# Substitutions in a nanobody against holo-[acyl-carrier-protein] synthase

The surface covered by this nanobody, on the holo-[acyl-carrier-protein] synthase of Nitrosomonas eutropha, ran from a helix bearing acidic residues, across several strands, to a hydrophobic patch beside another helix.

Target sequence: MIYGIGTDLVDPARIAGSLERYGERFARRVLADSEWSEYVRQTRPEVFLAKRFAAKEAFSKAVGTGLRTPVMFGNIAVQHDTQGKPYFEFHQELIDWIGQRGIVSHHLSISDELTLASAFVVLEK

Starting nanobody: QLQLVESGGGLVQAGGSMRLSCAASRNFEIAGMGWHRQAPGKQRELVAKIGEDIIFYADSVKGRFTISRDNTKNTVYLQMNSLKVEDTAVYYCAASIPYQIRRYWGQGTQVTVSS

The two are predicted to dock like this:
């Protein structure tokens, strides 16, 4: 049964602007600690961050609260399975909060094309 | 149901080394595996994690601990070198199945570092 869905669109150029203006602080606000080593290896950090930002915003919309503790960027990491398909890992506080709402599984899709990153999230109960 | 079995803990002197193992049930696709620890009176903390994209270490263990995995056995290892008394804790293996919210935990193994 579907609990909720969420989508988000992010222009990497706006991320690049934020990176130029705020530097490492901006990236630290978008990423969970476990995502940092992957981030620092990126040749196009603005595209990487745009995808992560879009994915996490889409999640916040799917749960229905927006970004509000414990639904915060730092509590959400994007990882990939053996086939390269993205999925979420959550900090334990967020796992507990999601579980209290009867949500048991999720799906995540991320795409980028030209000047746009997009993400779609489906939550199941 | 996914099961995780830790082995390898025990008593060790400061400066010593120890290796932990965690085997996950072989009939499950495991997205990522890691090690957490909980010292007396403290909250459980992430120590190290390994997945398709990344290897992560907490700052307190960088350069001393190494996580690795054996893809053929659904097993993760934590090599702990240059151990300090502050590393004394119950060490828990954790794993996730892709697309599920739930995190799975082992029962934990005690590591005690004596001065």
């Amino acid at each position: 049964m579907i609990y909720g869905i969420g989508t988000d669109l992010v222009d990497p150029a706006r991320i690049a602007g934020s990176l130029e203006r705020y530097g490492e602080r901006f990236a630290r606000r978008v990423l969970a600690d476990s995502e940092w080593s992957e981030y620092v290896r990126q040749t196009r950090p603005e595209v990487f961050l745009a995808k992560r930002f879009a994915a996490k915003e889409a999640f916040s919309k799917a749960v229905g609260t927006g970004l509000r503790t414990p639904v915060m960027f730092g509590n959400i990491a994007v990882q990939h399975d053996t086939q390269g398909k993205p999925y979420f890992e959550f900090h334990q506080e967020l796992i507990d909060w999601i579980g209290q709402r009867g949500i048991v599984s999720h799906h995540l899709s991320i795409s980028d094309e030209l000047t746009l990153a997009s993400a779609f999230v489906v939550l199941e109960k | 149901q996914l099961q995780l079995v830790e082995s390898g803990g025990g008593l060790v002197q400061a400066g010593g080394s120890m290796r932990l193992s965690c085997a996950a049930s072989r009939n499950f696709e495991i997205a990522g595996m890691g090690w957490h620890r909980q010292a007396p009176g403290k909250q459980r903390e992430l120590v190290a994690k390994i997945g398709e994209d990344i290897i992560f270490y907490a700052d307190s263990v960088k350069g001393r601990f190494t996580i690795s995995r054996d893809n053929t056995k659904n097993t993760v290892y934590l090599q702990m070198n240059s151990l300090k008394v502050e590393d004394t804790a119950v060490y828990y293996c954790a794993a996730s199945i892709p697309y599920q919210i739930r995190r799975y935990w082992g029962q934990g193994t005690q590591v005690t570092v004596s001065s």

The structures and binding effects described here were all model predictions, and experiments might show otherwise. Residues are numbered sequentially along each chain, without an antibody numbering scheme. Each step made one substitution in the incumbent, the best nanobody so far, and only improvements were carried forward.

Step 1. Y99R replaced a CDR3 tyrosine that hydrogen-bonded to target D81, lay against K85 and Y87, and paired backbones with H106. Introduced into the incumbent, it produced no net change in predicted binding. Arginine kept the pairing and formed a salt bridge with target D81, but its proximity to positively charged K85 may have offset that attraction.

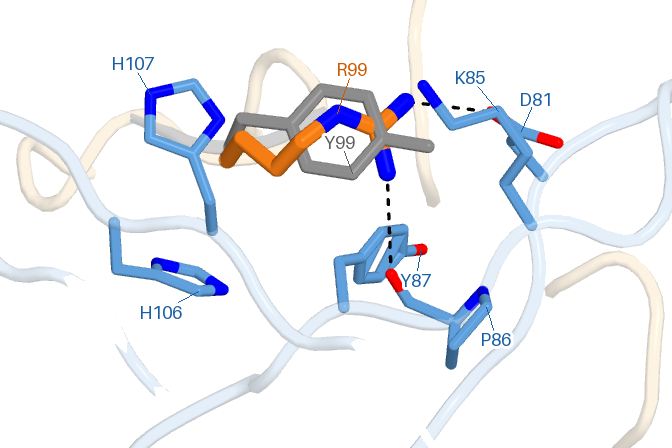
Y99R near target D81, K85, Y87 and H106, with the old side chain gray, the new one orange and target residues blue. Only one of the repeated predictions is pictured each time, with dashes for its possible hydrogen bonds; a bond that most other predictions lack is treated as absent in the text.

Step 2. R103K changed a CDR3 arginine that hydrogen-bonded to target Q92 and the F90 backbone while resting on I95. Should it be adopted, the model predicted, the target would be held more weakly. Lysine kept the charge and the I95 contact but lost both bonds, suggesting that arginine's branched, donor-rich tip mattered.

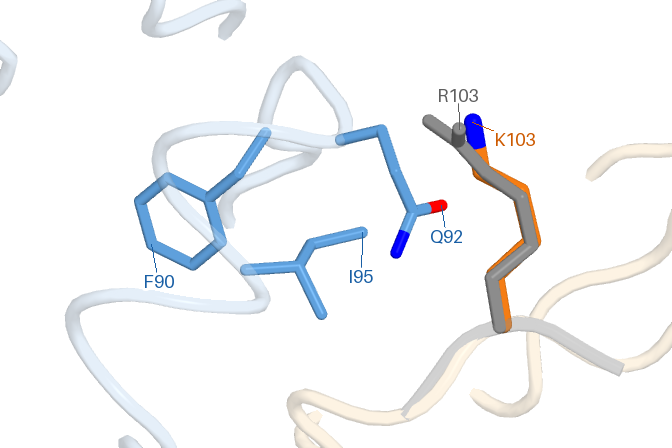
R103K beside target F90, Q92 and I95.

Step 3. Y99T removed the tyrosine's ring from target D81, K85 and Y87. With the binder so modified, its computed affinity held steady. Threonine kept the backbone pairing with target H106, added another bond to it and touched H107. The ring's contacts were apparently replaceable.

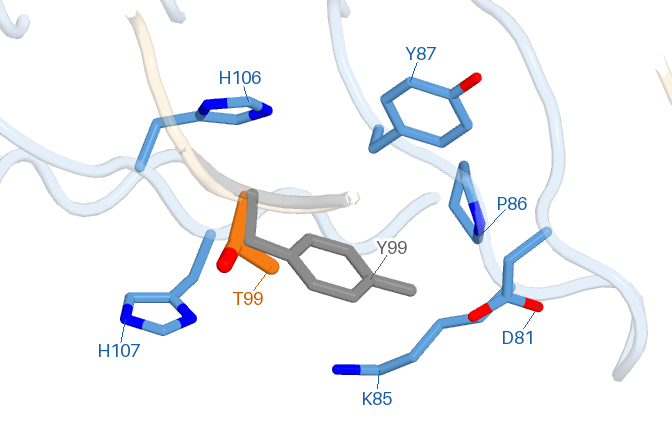
Y99T among target D81, K85, Y87, H106 and H107.

Step 4. E52K reversed the charge of a CDR2 glutamate lying against target D81 and T82. In the incumbent, it produced a loss in predicted binding. Lysine only grazed those residues. A positive charge might seem suited to an aspartate neighbour, but the lost fit probably outweighed any attraction.

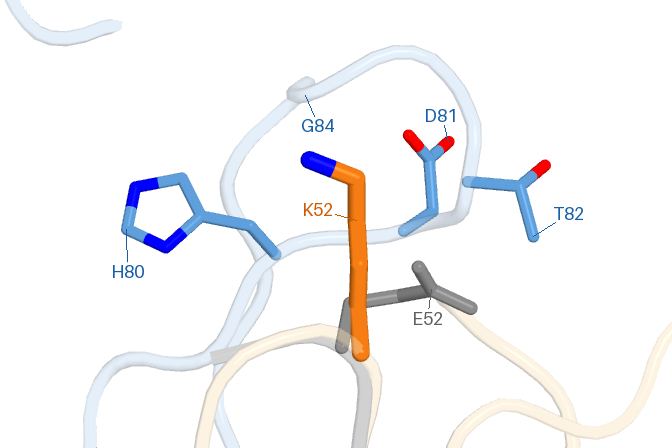
E52K near target H80, D81, T82 and G84.

Step 5. D53R replaced a CDR2 aspartate that hydrogen-bonded to target H80 and sat near the negative charge of E38. With it adopted, the target was expected to be held more tightly, and this design became the incumbent. Arginine kept a bond to target H80, formed a salt bridge with E38 and bonded through its backbone to R41. Turning repulsion into attraction was the likely benefit. Binder P98 also settled against target Y87, but had done so in every earlier step without a gain.

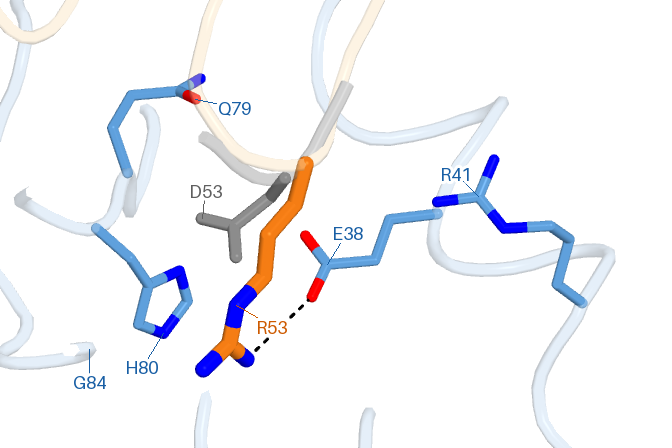
D53R with target E38, R41 and H80.

Step 6. R103G deleted the side chain that reached target F90, Q92 and I95. Through this change, the binder's modelled affinity fell. Glycine made neither hydrogen bond and scarcely reached I95, which plausibly loosened this end of CDR3.

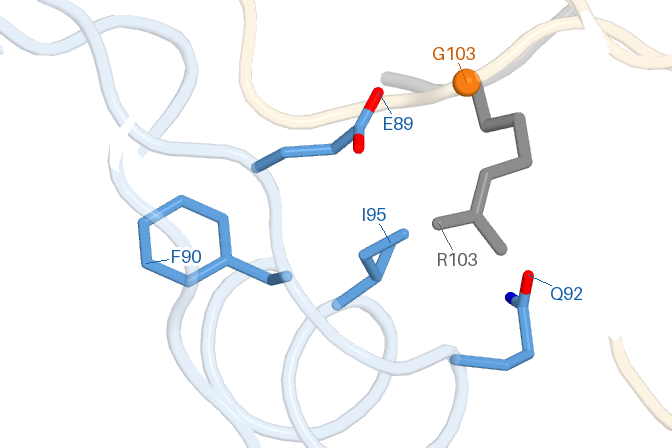
R103G near target E89, F90, Q92 and I95.

Step 7. Y99D put an acid where tyrosine had met target D81, K85 and Y87. Placed in the incumbent, it left predicted binding about the same. Aspartate formed a salt bridge with target K85 and kept the H106 pairing, while binder S96 gained contact with target E89. Tolerance of either charge suggested that the backbone mattered most here.

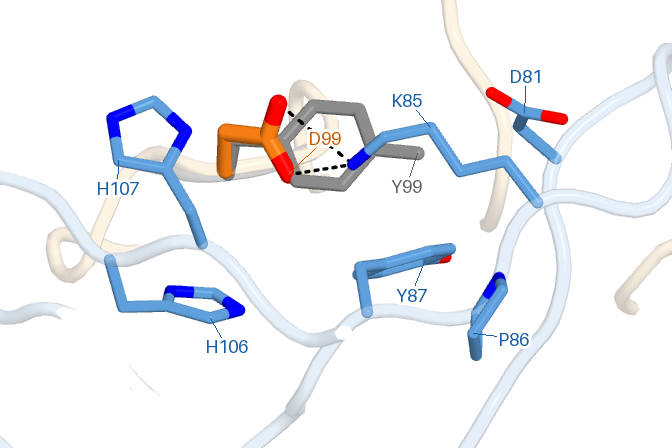
Y99D among target D81, K85, Y87 and H106.

Step 8. I101V shortened a CDR3 isoleucine nestled among target F90, I95, I98, I103 and V104. Were it adopted, the target was predicted to be held about equally tightly. Valine retained those contacts and the backbone pairing with V104, so a slightly smaller branched hydrophobe seemed sufficient.

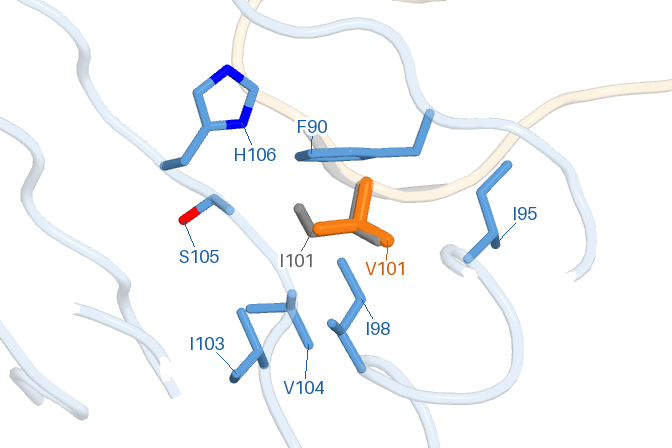
I101V with target F90, I95, I98, I103 and V104.

Step 9. R103H exchanged the arginine bonded to target F90 and Q92 for histidine. So modified, the binder dropped in computed affinity. Histidine still leaned on target I95 but made neither bond, probably for lack of reach.

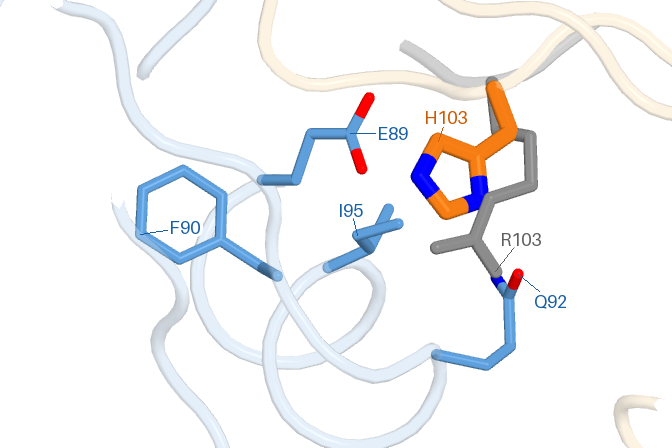
R103H beside target E89, F90, Q92 and I95.

Step 10. Y99G stripped away the side chain touching target D81, K85 and Y87. Introduced into the incumbent, it produced a gain in predicted binding and was kept alongside D53R. Glycine made two backbone hydrogen bonds to target H106, and binder S96 met target E89. Threonine and aspartate had each shown one of these features without benefit, so contacts alone did not explain the gain. Glycine's conformational freedom may have let the loop sit more comfortably.

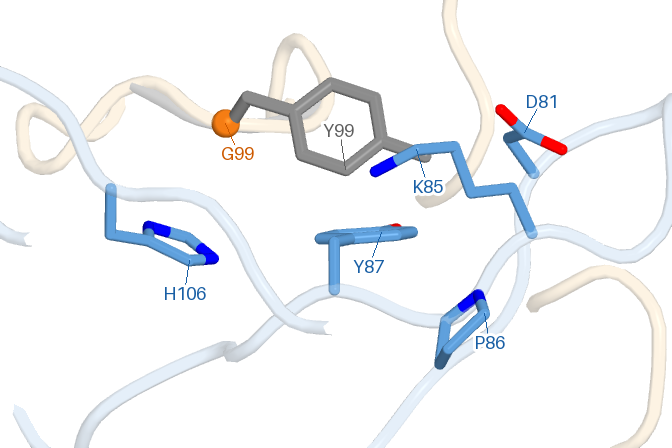
Y99G near target D81, K85, Y87 and H106.

Step 11. P98G replaced the neighbouring CDR3 proline, which rested on target D81 and Y87. Should it be adopted, a weaker hold on the target was expected. Glycine only brushed Y87, and the loss of proline's packing, rigidity or both was the likely cost.

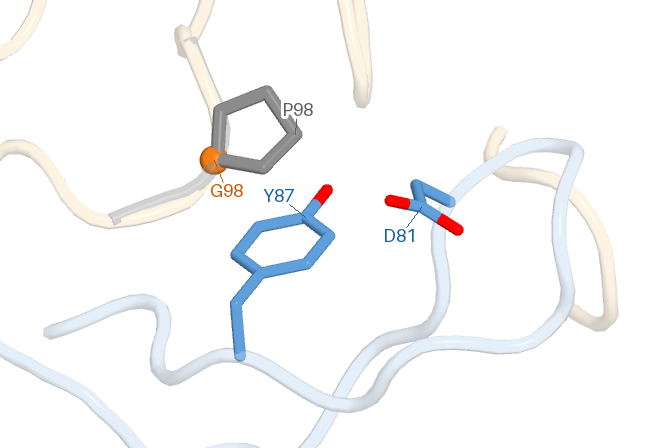
P98G beside target D81 and Y87.

Step 12. Q100F altered a CDR3 glutamine that skimmed target V104, S105 and H106. With this modification, predicted affinity held steady. Phenylalanine pressed against target S105, but binder I101 lost its contact there and binder S96 lost a hydrogen bond to target E89, perhaps an even trade.

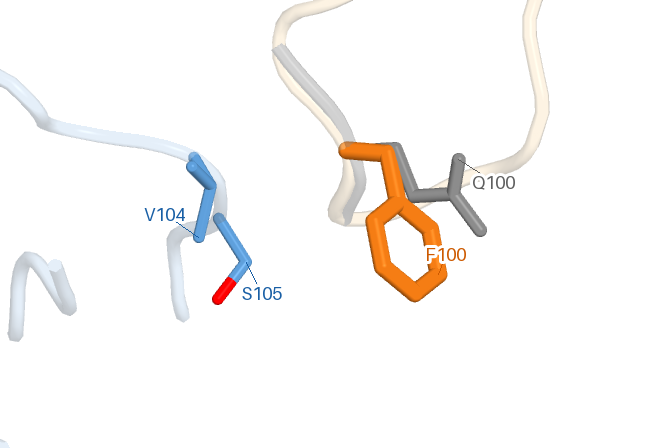
Q100F next to target V104 and S105.

Step 13. I54L moved the branch point of a CDR2 side chain that, in the incumbent, only lightly met target S34, S37, E38 and Q79. Its introduction produced a loss in modelled binding. Leucine made firmer contact with Q79, so the contacts did not account for the result.

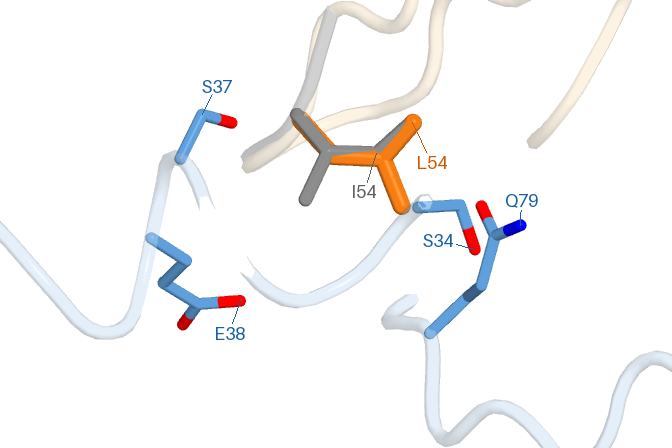
I54L among target S34, S37, E38 and Q79.

Step 14. P98A put alanine in place of the proline lying on target D81 and Y87. Were it adopted, the model indicated, the target would be held more weakly. Alanine kept only the Y87 contact, and binder I55 lost its backbone bond to target S37. Together with the glycine result, this pointed to a role for the proline ring itself.

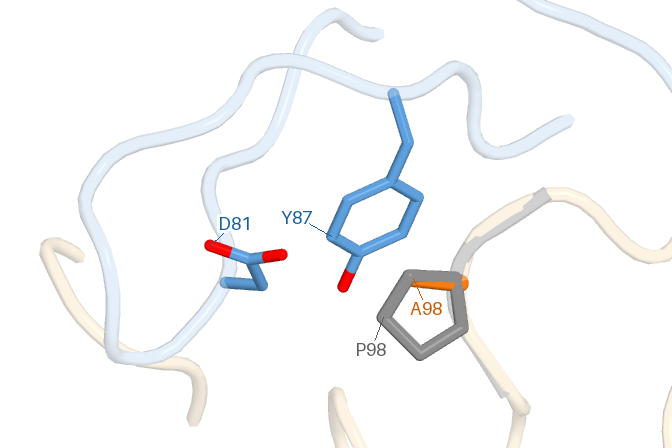
P98A beside target D81 and Y87.

Step 15. F56K replaced a CDR2 phenylalanine that covered target D33 and S34. Through this substitution, predicted affinity fell steeply. Lysine found no stable partner, and binder I55, S96 and I101 lost contacts with target S37, E89 and S105, respectively. Such widespread losses suggested that the flat ring helped seat the whole nanobody.

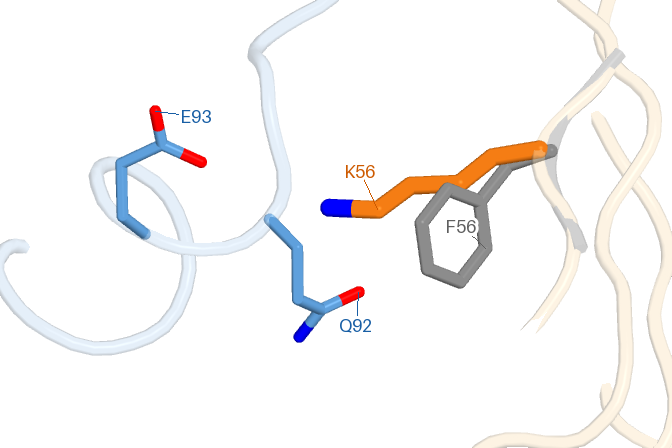
F56K, with the old binder laid onto the new pose and target Q92 and E93 drawn.

Step 16. Q100K added a charge where glutamine lightly touched target V104, S105 and H106. In the incumbent, it produced no net change in computed binding. Lysine engaged those residues just as little, consistent with a side chain peripheral to the interface.

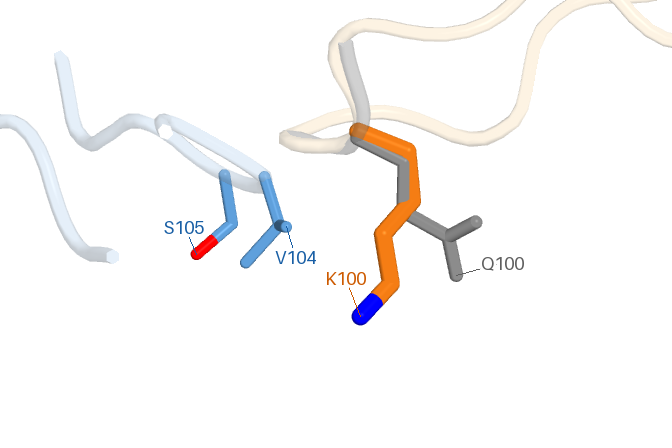
Q100K next to target V104 and S105.

Step 17. R103A trimmed the arginine contacting target F90, Q92 and I95 to a methyl group. Should it be adopted, the target was expected to be held more weakly. Alanine merely grazed I95 and, like every other replacement here, lacked both hydrogen bonds, the probable common cause.

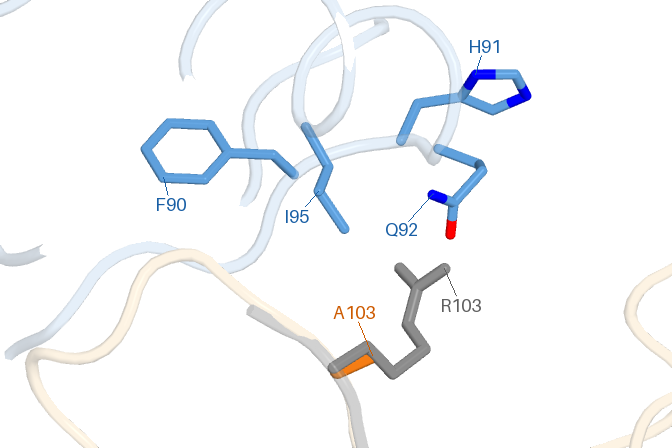
R103A near target F90, H91, Q92 and I95.

The best design overall was D53R+Y99G. It was predicted to bind far better than the starting nanobody, and its interface was modelled with confidence.

Final nanobody: QLQLVESGGGLVQAGGSMRLSCAASRNFEIAGMGWHRQAPGKQRELVAKIGERIIFYADSVKGRFTISRDNTKNTVYLQMNSLKVEDTAVYYCAASIPGQIRRYWGQGTQVTVSS

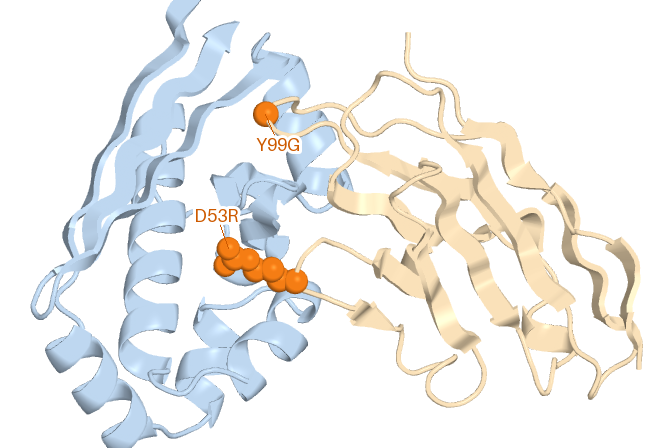
The final complex, with the target pale blue, the binder pale orange and the changes D53R+Y99G shown as orange spheres.

In CDR2, the predictions favored arginine at binder position 53, complementing target E38, and an aromatic ring at 56, covering target D33 and S34. They did not favor positive charge generally, since lysine at 52 was worse than glutamate and lysine at 56 was far worse than phenylalanine. Isoleucine was preferred to leucine at 54, for unclear reasons.

In CDR3, they favored proline at binder position 98 against target D81 and Y87, and glycine at 99, its backbone paired with target H106. Binder position 101 suited isoleucine or valine in the hydrophobic patch, 103 called for arginine to bond with target F90 and Q92, and 100 tolerated both replacements tried. The changes to avoid, by these predictions, were removing that proline, replacing that arginine even with another basic residue, and giving up close packing merely to put a positive charge near an acid.